# Substitutions in a Nanobody Against a YhaV Family Toxin

The target was a bacterial YhaV family toxin from a type II toxin-antitoxin system.

Target sequence: MINGWKIFAHPLFLEQVEELMTQVEQLRQKNPKDYKKKNATKRLAAIAKLAFEVIPQDPTRHEYRQGNTLGNDYKHWFRAKFFQQYRLFFRYHQESKIILLAWVNDEDSLNRSQVRRVF

Starting nanobody, numbered sequentially along the chain: QVQLQESGGGLVQAGGSLRLSCAVSGSVSILIGTGWYRQAPGKQREFVASITTLGRSIYRDSVKGRFTISRDNAKNTVYLQMNSLKPEDTAVYYCNADLLRLSSSDPFADYWGQGTQVTVSS

The predicted pose of the binder on its target:
Amino acid sequence: MINGWKIFAHPLFLEQVEELMTQVEQLRQKNPKDYKKKNATKRLAAIAKLAFEVIPQDPTRHEYRQGNTLGNDYKHWFRAKFFQQYRLFFRYHQESKIILLAWVNDEDSLNRSQVRRVF
Amino acid sequence: QVQLQESGGGLVQAGGSLRLSCAVSGSVSILIGTGWYRQAPGKQREFVASITTLGRSIYRDSVKGRFTISRDNAKNTVYLQMNSLKPEDTAVYYCNADLLRLSSSDPFADYWGQGTQVTVSS
Repeated sequence: MINGWKIFAHPLFLEQVEELMTQVEQLRQKNPKDYKKKNATKRLAAIAKLAFEVIPQDPTRHEYRQGNTLGNDYKHWFRAKFFQQYRLFFRYHQESKIILLAWVNDEDSLNRSQVRRVF
Repeated sequence: QVQLQESGGGLVQAGGSLRLSCAVSGSVSILIGTGWYRQAPGKQREFVASITTLGRSIYRDSVKGRFTISRDNAKNTVYLQMNSLKPEDTAVYYCNADLLRLSSSDPFADYWGQGTQVTVSS
């Protein structure tokens, strides 16, 4: 539990994190001094900070409410933005103190197949 | 403060096997991956294998099919099973852990063990 919240992860989120961890380790293996500047490494750090520090501080923040980005069918999902184009989607339930981390999306790669796998 | 303790090195004949262990202990924020590097005399340290916290393995091409990396989450220990050993595998093998520390301005850090000698005789 973090800040009183139980953190759960959807299998899609775990798959994305595993892929990203693998990319970071490959980059570090190739160039241990420069890998921290690479996009994959920065994304992993941002996702981890959002998921395990920032969101659990207060998942109810107004800035997490999405407009019509995914359409009306997905209004109940919240998202934390990072690096202008990436979004970490999650839900929370106040009474049970549960946060569910669902997936990360790149604004340029938004498509219905990724959304359909979560929803 | 993270500590890595290697074990399992030694002397073995070509074609033989060894199993290395690396126990990870201490205060750890987020462990990204744990793995093995090796260094022969007069050579630069080179990557051998690593495993991510979620279980995906990465291998140097020259060891694929001969070496298997695995993880015991309960013991926080990573193993390197080395089969079909060759004299070219002779080196000091170092355990390495890659960490993400959320409250640091330089969040990525790695830690190294002291190394364990592997010697493969012909």

All structures and binding effects described here were computed, and none was measured.

## CDR2 and its neighbours

Step 1 was Thr52→Gln in the binder's CDR2, where threonine lay against the target's Met21. With glutamine, the binder was expected to bind far less tightly. No reliable pose emerged, perhaps because the longer side chain did not fit a snug site. The starting sequence remained the working design.

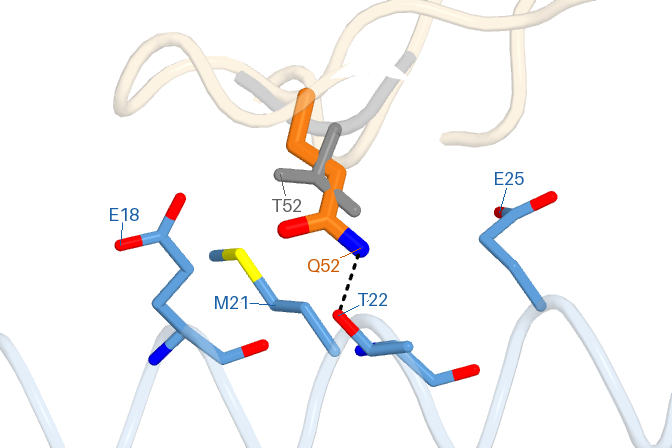
Thr52→Gln near the target's Glu18, Met21, Thr22 and Glu25, with the old side chain gray, the new one orange and target residues blue. In every panel, a dashed line is a polar contact in that particular model; the text counts only contacts that most of the models share.

Step 2 combined Gly55→Asn/Ile58→Tyr/Asp106→Ser. In CDR2, Gly55 grazed the target's Glu18 and Ile58 rested on its Thr22, while Asp106 in CDR3 formed a salt bridge with its Lys36. The model suggested much lower affinity and gave no dependable pose. Losing the charge pair may have contributed, but the effects could not be separated.

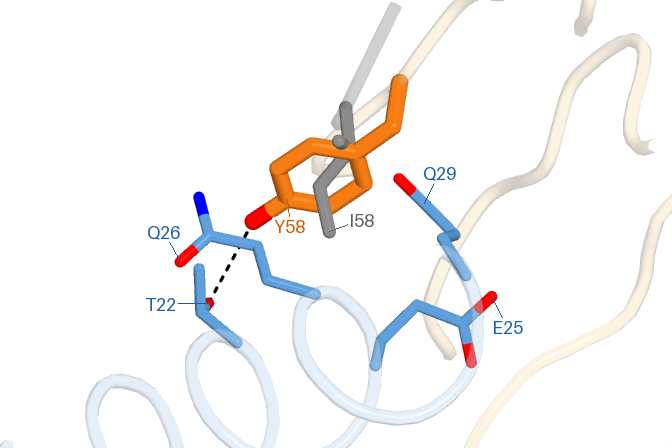
Ile58→Tyr beside the target's Thr22, Glu25, Gln26 and Gln29.

Step 3 was Ile32→Met/Gly33→Ser/Ser50→Asn. Ile32 in CDR1 contacted the target's Met21, Glu25 and Leu44, and the other two positions brushed Glu25. The predicted change in binding was a decrease, again with an uncertain pose. Longer side chains may have crowded this helix face.

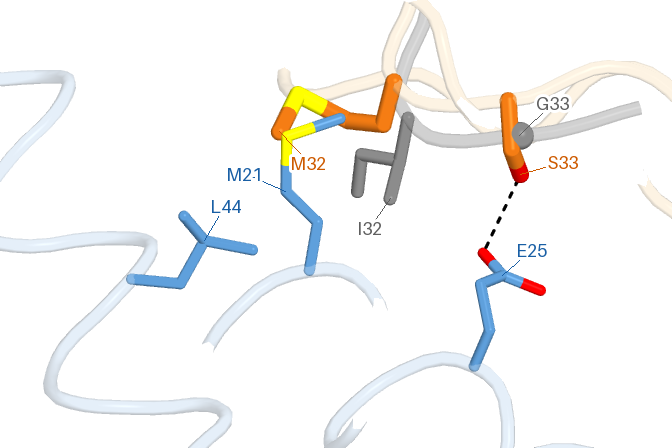
Ile32→Met/Gly33→Ser with the target's Met21, Glu25 and Leu44.

## Around the target's Glu18 and Arg28

Step 4 made Thr52→Ser/Gly55→Arg/Asp98→Pro. The first two positions met the target's Met21 and, faintly, Glu18. Asp98 in CDR3 formed a salt bridge with the target's Arg28 but also pressed against its like-charged Glu25. The combination was predicted to be affinity-reducing and yielded no trustworthy pose. Proline may have disturbed the CDR3 backbone, though it was not tested alone.

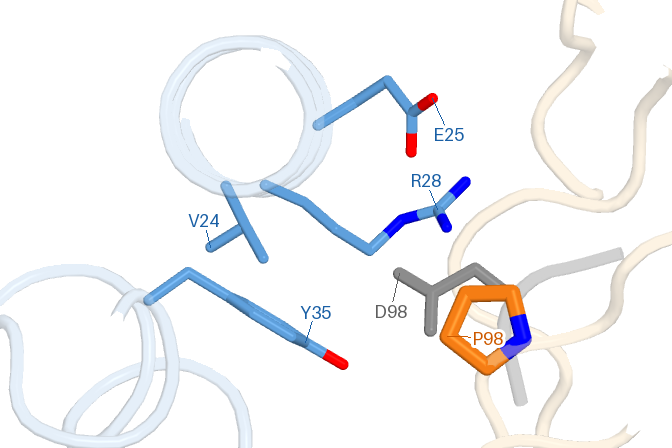
Asp98→Pro facing the target's Val24, Glu25, Arg28 and Tyr35.

Step 5 made Ser29→Phe/Leu54→Arg/Asp98→Leu. Ser29 in CDR1 had no steady partner, Leu54 in CDR2 covered the target's Val17, Glu18 and Met21, and Asp98 sat between its Glu25 and Arg28. With these substitutions, modelled binding appeared enhanced, and this became the working design.

Leu98 lay along the target's Arg28, Arg54 met its Leu14 and Glu18, and Phe29 made no steady contact. The binder's Thr52 gained a hydrogen bond to Glu18 and its Leu100 reached Leu44 and Ala48, while its Ile32 left Glu25. Removing an acid beside Glu25 may have outweighed the lost salt bridge, and arginine may have suited the acidic surface around Glu18, but neither was isolated.

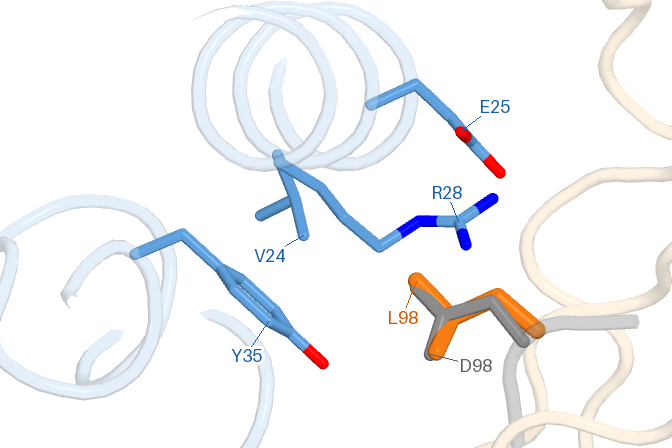
Asp98→Leu facing the target's Val24, Glu25, Arg28 and Tyr35.

## The helix face bearing Ala48 and Phe52

Step 6 was Leu102→Pro in CDR3, where leucine spanned the target's Ala48, Lys49 and Phe52. With proline, the binder was expected to bind less tightly. The pose shifted, placing Pro102 on the target's Phe52 and Glu53. New contacts formed elsewhere, but the binder's Asn96 and Leu98 both lost Arg28, and its Ile32 lost Leu44. Proline's rigid ring probably reshaped the loop.

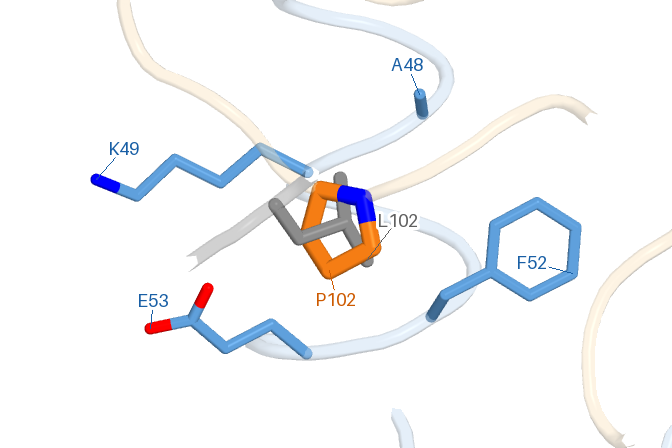
Leu102→Pro near the target's Ala48, Lys49, Phe52 and Glu53.

Step 7 was Leu31→Glu in CDR1, at a position that only skimmed the target's Met21. The model suggested that affinity stayed about where it was, and the substitution was not kept. Glutamate was equally peripheral, which probably explained the tolerance, although the binder's Leu100 lost contact with Leu44 and Ala48.

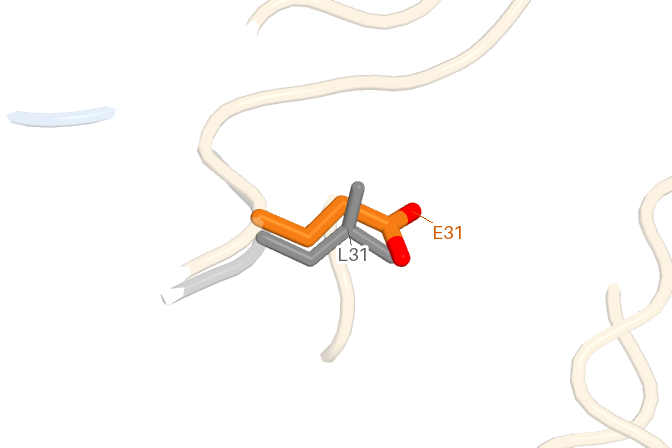
Leu31→Glu, with no target residue close enough to be drawn.

Step 8 was Ile30→Leu in CDR1, where isoleucine lay against the target's Ala48 and Phe52. The predicted change in binding was an increase, and Leu30 entered the working design. Leucine made only glancing contact with Ala48, so the contacts did not explain the gain.

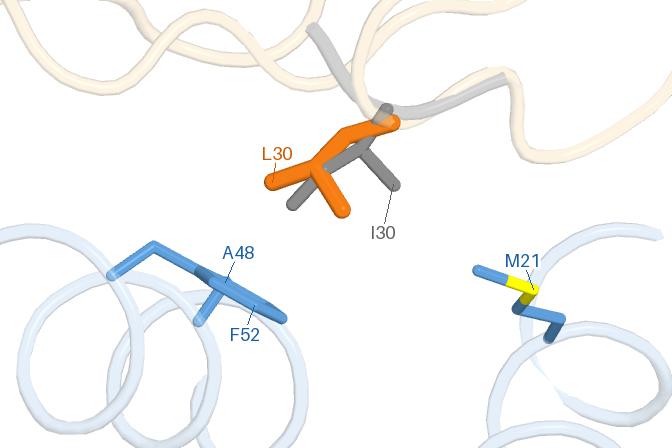
Ile30→Leu near the target's Met21, Ala48 and Phe52.

## CDR2 and CDR3 along the target's helices

Step 9 combined Arg56→Gln/Ile58→Tyr/Phe108→Asp. Arg56 in CDR2 formed salt bridges with the target's Glu18 and Glu19, and Ile58 now rested on its Glu25 and Gln26. Phe108 in CDR3 nestled against the target's Lys36, Thr41 and Ala45, with a backbone hydrogen bond to Lys36. The set was predicted to be strongly affinity-reducing, and no credible pose was found. Removing the positive charge or exchanging a ring for an acid could each have been costly.

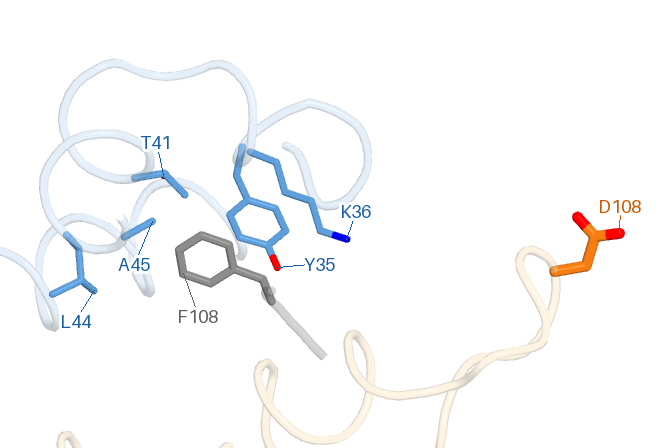
Phe108→Asp, laid onto the earlier design's pose, with the target's Tyr35, Lys36, Thr41, Leu44 and Ala45.

Step 10 was Ser50→Gly in CDR2, where serine lightly touched the target's Glu25. With glycine, modelled binding appeared greatly diminished. Position 50 had no steady partner, and the binder's Leu102 lost Lys49. These small changes hardly explained so large a drop; glycine may have loosened the strand supporting CDR2.

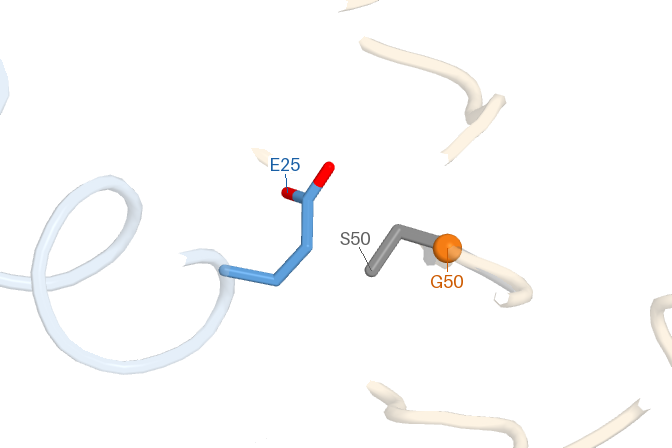
Ser50→Gly beside the target's Glu25.

Step 11 made Ser50→His/Ile58→Gln/Leu98→Tyr. Ser50 grazed the target's Glu25, Ile58 lay on its Glu25 and Gln26, and Leu98 now contacted its Arg28 and Tyr35. This binder was expected to bind much less tightly and could not be placed with confidence. Rings on either side of Glu25 may have been too bulky.

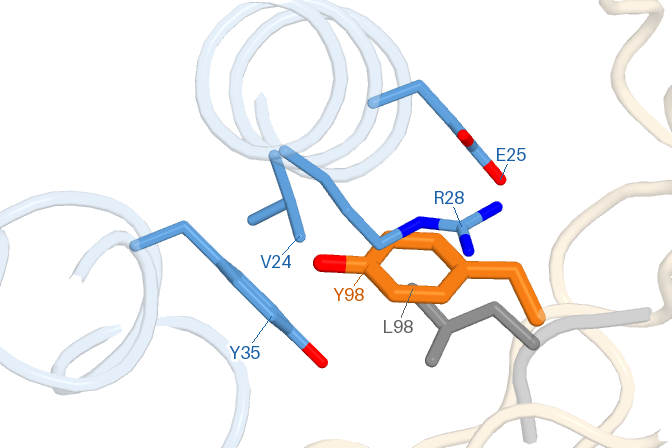
Leu98→Tyr, laid onto the earlier design's pose, with the target's Val24, Glu25, Arg28 and Tyr35.

Step 12 altered CDR3 with Leu98→Asp/Leu99→Phe/Leu100→Val. Leu98 lay on the target's Arg28 and Tyr35, Leu99 had no regular partner, and Leu100 covered its Leu44, Ala45 and Ala48. The model suggested far lower affinity, without a settled pose. Plausibly, the acid restored repulsion with Glu25 while the shorter valine covered less nonpolar surface.

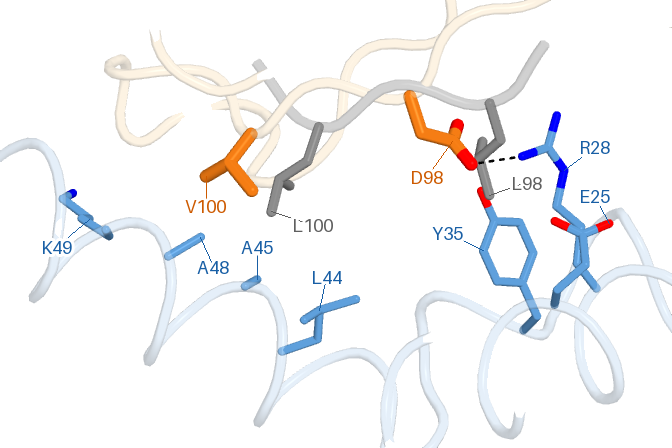
Leu98→Asp/Leu100→Val with the target's Glu25, Arg28, Tyr35, Leu44, Ala45, Ala48 and Lys49.

Step 13 made Phe29→Ser/Gly33→Leu/Leu98→Ile. Phe29 by now contacted the target's Phe52, Gly33 brushed its Glu25, and Leu98 bridged its Arg28 and Tyr35. The predicted change in binding was a decrease. Ser29 had no steady partner, Ile98 kept only Arg28, and Leu33 pressed on Glu25. The binder's framework residues Tyr37 and Phe47 also engaged Glu25, but its Ile32 lost Leu44 and its Ile58 lost Gln26. The new contacts apparently did not repay the lost packing.

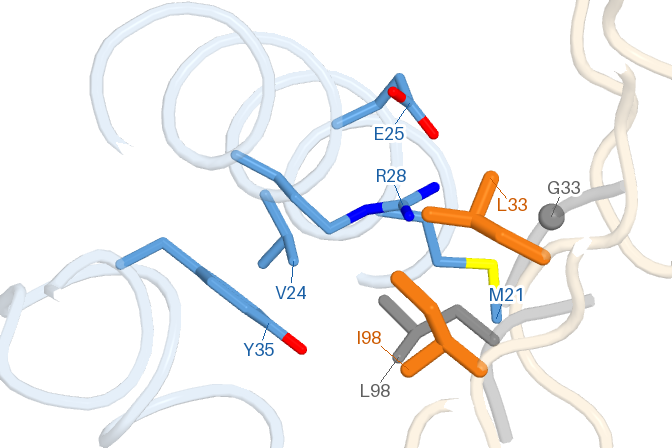
Leu98→Ile/Gly33→Leu with the target's Met21, Val24, Glu25, Arg28 and Tyr35.

## The end of CDR3 and the surface beside it

Step 14 was Asp106→Glu, at the salt bridge to the target's Lys36. The substitution was predicted to be roughly affinity-neutral and was not retained. Glutamate preserved the bridge, and the binder's Arg54 picked up Leu14. The flexible lysine could probably accommodate either length of acid.

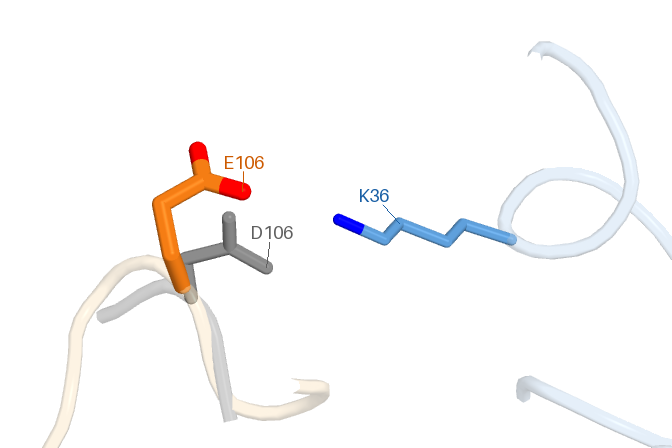
Asp106→Glu opposite the target's Lys36.

Step 15 was Phe108→Gly, removing the ring that lay against the target's Lys36, Thr41 and Ala45. With glycine, modelled binding appeared sharply diminished, and no reliable pose remained. Because this was a lone substitution, it pointed to the ring as an anchor, although added loop flexibility may also have mattered.

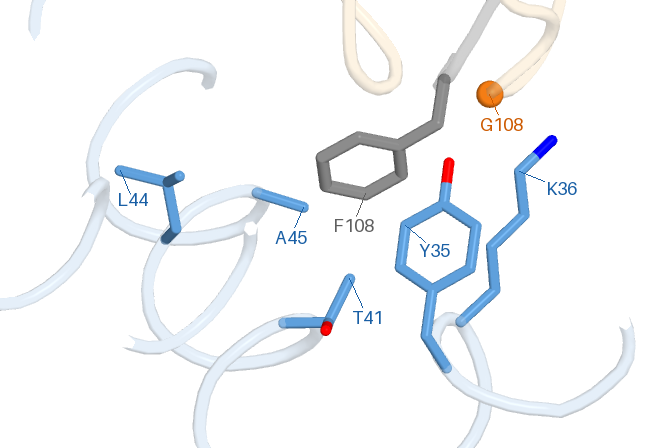
Phe108→Gly with the target's Tyr35, Lys36, Thr41, Leu44 and Ala45.

Step 16 combined Gly33→Leu/Ser50→Gly/Asp110→Trp. Gly33 and Ser50 skimmed the target's Glu25, and Asp110 in CDR3 formed a salt bridge with its Arg28. The binder was expected to bind less tightly. Trp110 lay on the target's Glu25 and Arg28 and hydrogen-bonded to its Tyr35, Leu33 met its Met21, Thr22 and Glu25, and Gly50 had no steady partner. In CDR1, Leu31 gained contacts while Phe29 and Ile32 lost theirs. The added bulk may have reseated that loop, but Ser50→Gly had already been unfavorable alone.

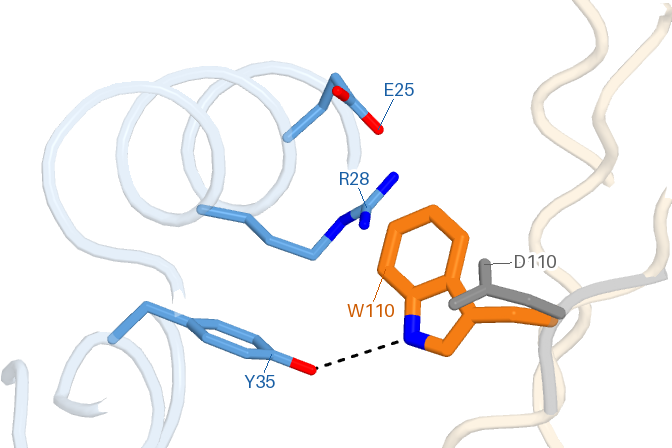
Asp110→Trp, with the old binder laid onto the new pose, near the target's Glu25, Arg28 and Tyr35.

Step 17 made Ile32→Val/Gly33→Ala/Phe108→Tyr. Ile32 contacted the target's Met21 and Leu44, Gly33 grazed its Glu25, and Phe108 sat against its Lys36, Thr41 and Ala45. The model suggested higher affinity, and all three substitutions joined the working design.

Tyr108 kept the backbone hydrogen bond to the target's Lys36, packed against Val24, Thr41, Leu44 and Ala45, and added a hydrogen bond to the Thr41 backbone. Val32 retained only Met21, Ala33 settled on Glu25, and the binder's Ser50 now hydrogen-bonded to Glu25, while its Leu102 lost Lys49. A better anchored ring and a closer fit at Glu25 were both plausible causes, and their shares were unknown.

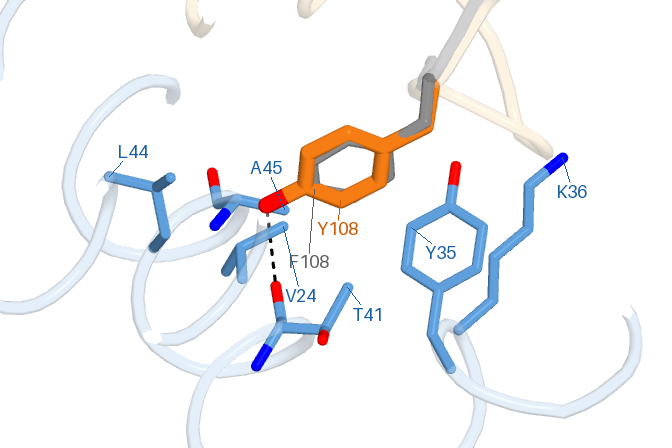
Phe108→Tyr among the target's Val24, Tyr35, Lys36, Thr41, Leu44 and Ala45.

## The acidic patch at Glu18 and Glu19

Step 18 made Phe29→Ala/Arg54→Phe/Arg56→Lys. Phe29 touched the target's Phe52, both arginines lay on its Glu18, and Arg56 formed a salt bridge with its Glu19. Predicted binding showed essentially no change, so the working design stood. Phe54 spread over the target's Leu14, Val17, Glu18 and Met21, while Lys56 touched Thr22 and made a backbone hydrogen bond to Glu18. Ala29 had no steady partner, and the salt bridges to Glu19 and from the binder's Asp110 to Arg28 disappeared. Broader packing may have offset these losses.

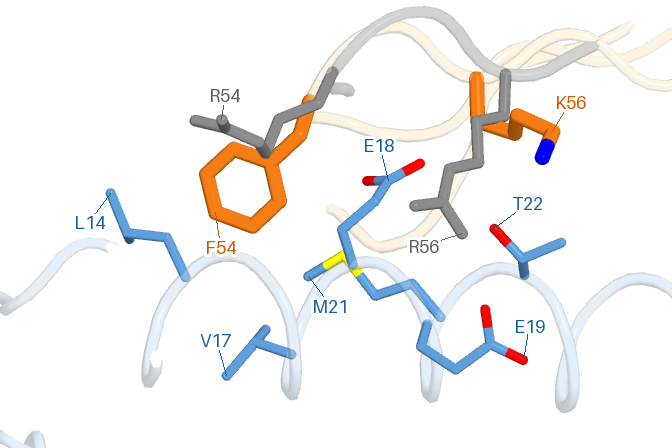
Arg54→Phe/Arg56→Lys with the target's Leu14, Val17, Glu18, Glu19, Met21 and Thr22.

## What the target wanted from a binder

The best design came from step 17 and carried Ser29→Phe/Ile30→Leu/Ile32→Val/Gly33→Ala/Leu54→Arg/Asp98→Leu/Phe108→Tyr. It was predicted to bind far better than the start, with a moderately confident interface.

Best design: QVQLQESGGGLVQAGGSLRLSCAVSGSVFLLVATGWYRQAPGKQREFVASITTRGRSIYRDSVKGRFTISRDNAKNTVYLQMNSLKPEDTAVYYCNALLLRLSSSDPYADYWGQGTQVTVSS

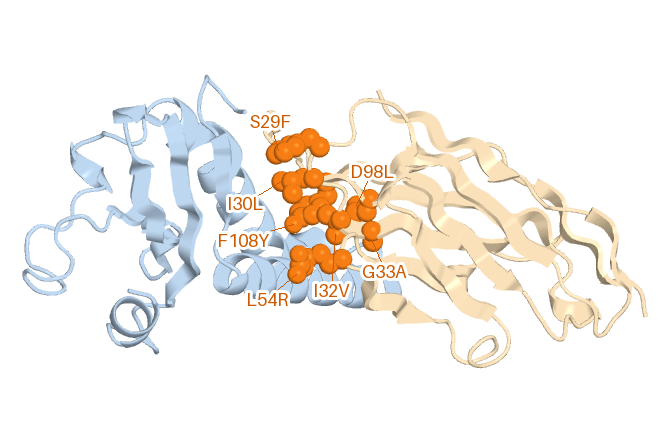
The whole final complex, with the target pale blue, the binder pale orange and side chains that differ from the start as orange spheres.

The predictions favored an aromatic anchor at binder position 108, with tyrosine in the best design. They favored leucines at binder positions 98, 100 and 102, covering the target's Arg28 and Tyr35 and its helix from Leu44 to Phe52, with another leucine at 30. Along the target's Met21 and Glu25, the preferred binder residues were compact: Val32, Ala33, Ser50 and Thr52.

The favored designs also paired charges, with an acid at binder position 106 facing Lys36, Asp110 facing Arg28, and a basic residue at 56 near Glu18 and Glu19, although not every salt bridge appeared essential. Binder positions 29, 31 and 54 seemed more tolerant.

The clearest things to avoid, from single substitutions, were glycine at binder positions 50 or 108, glutamine at 52 and proline at 102. Less certainly, because the evidence came from combinations, the predictions disfavored leucine at 33, replacing Ile58, and an acid or a ring at 98.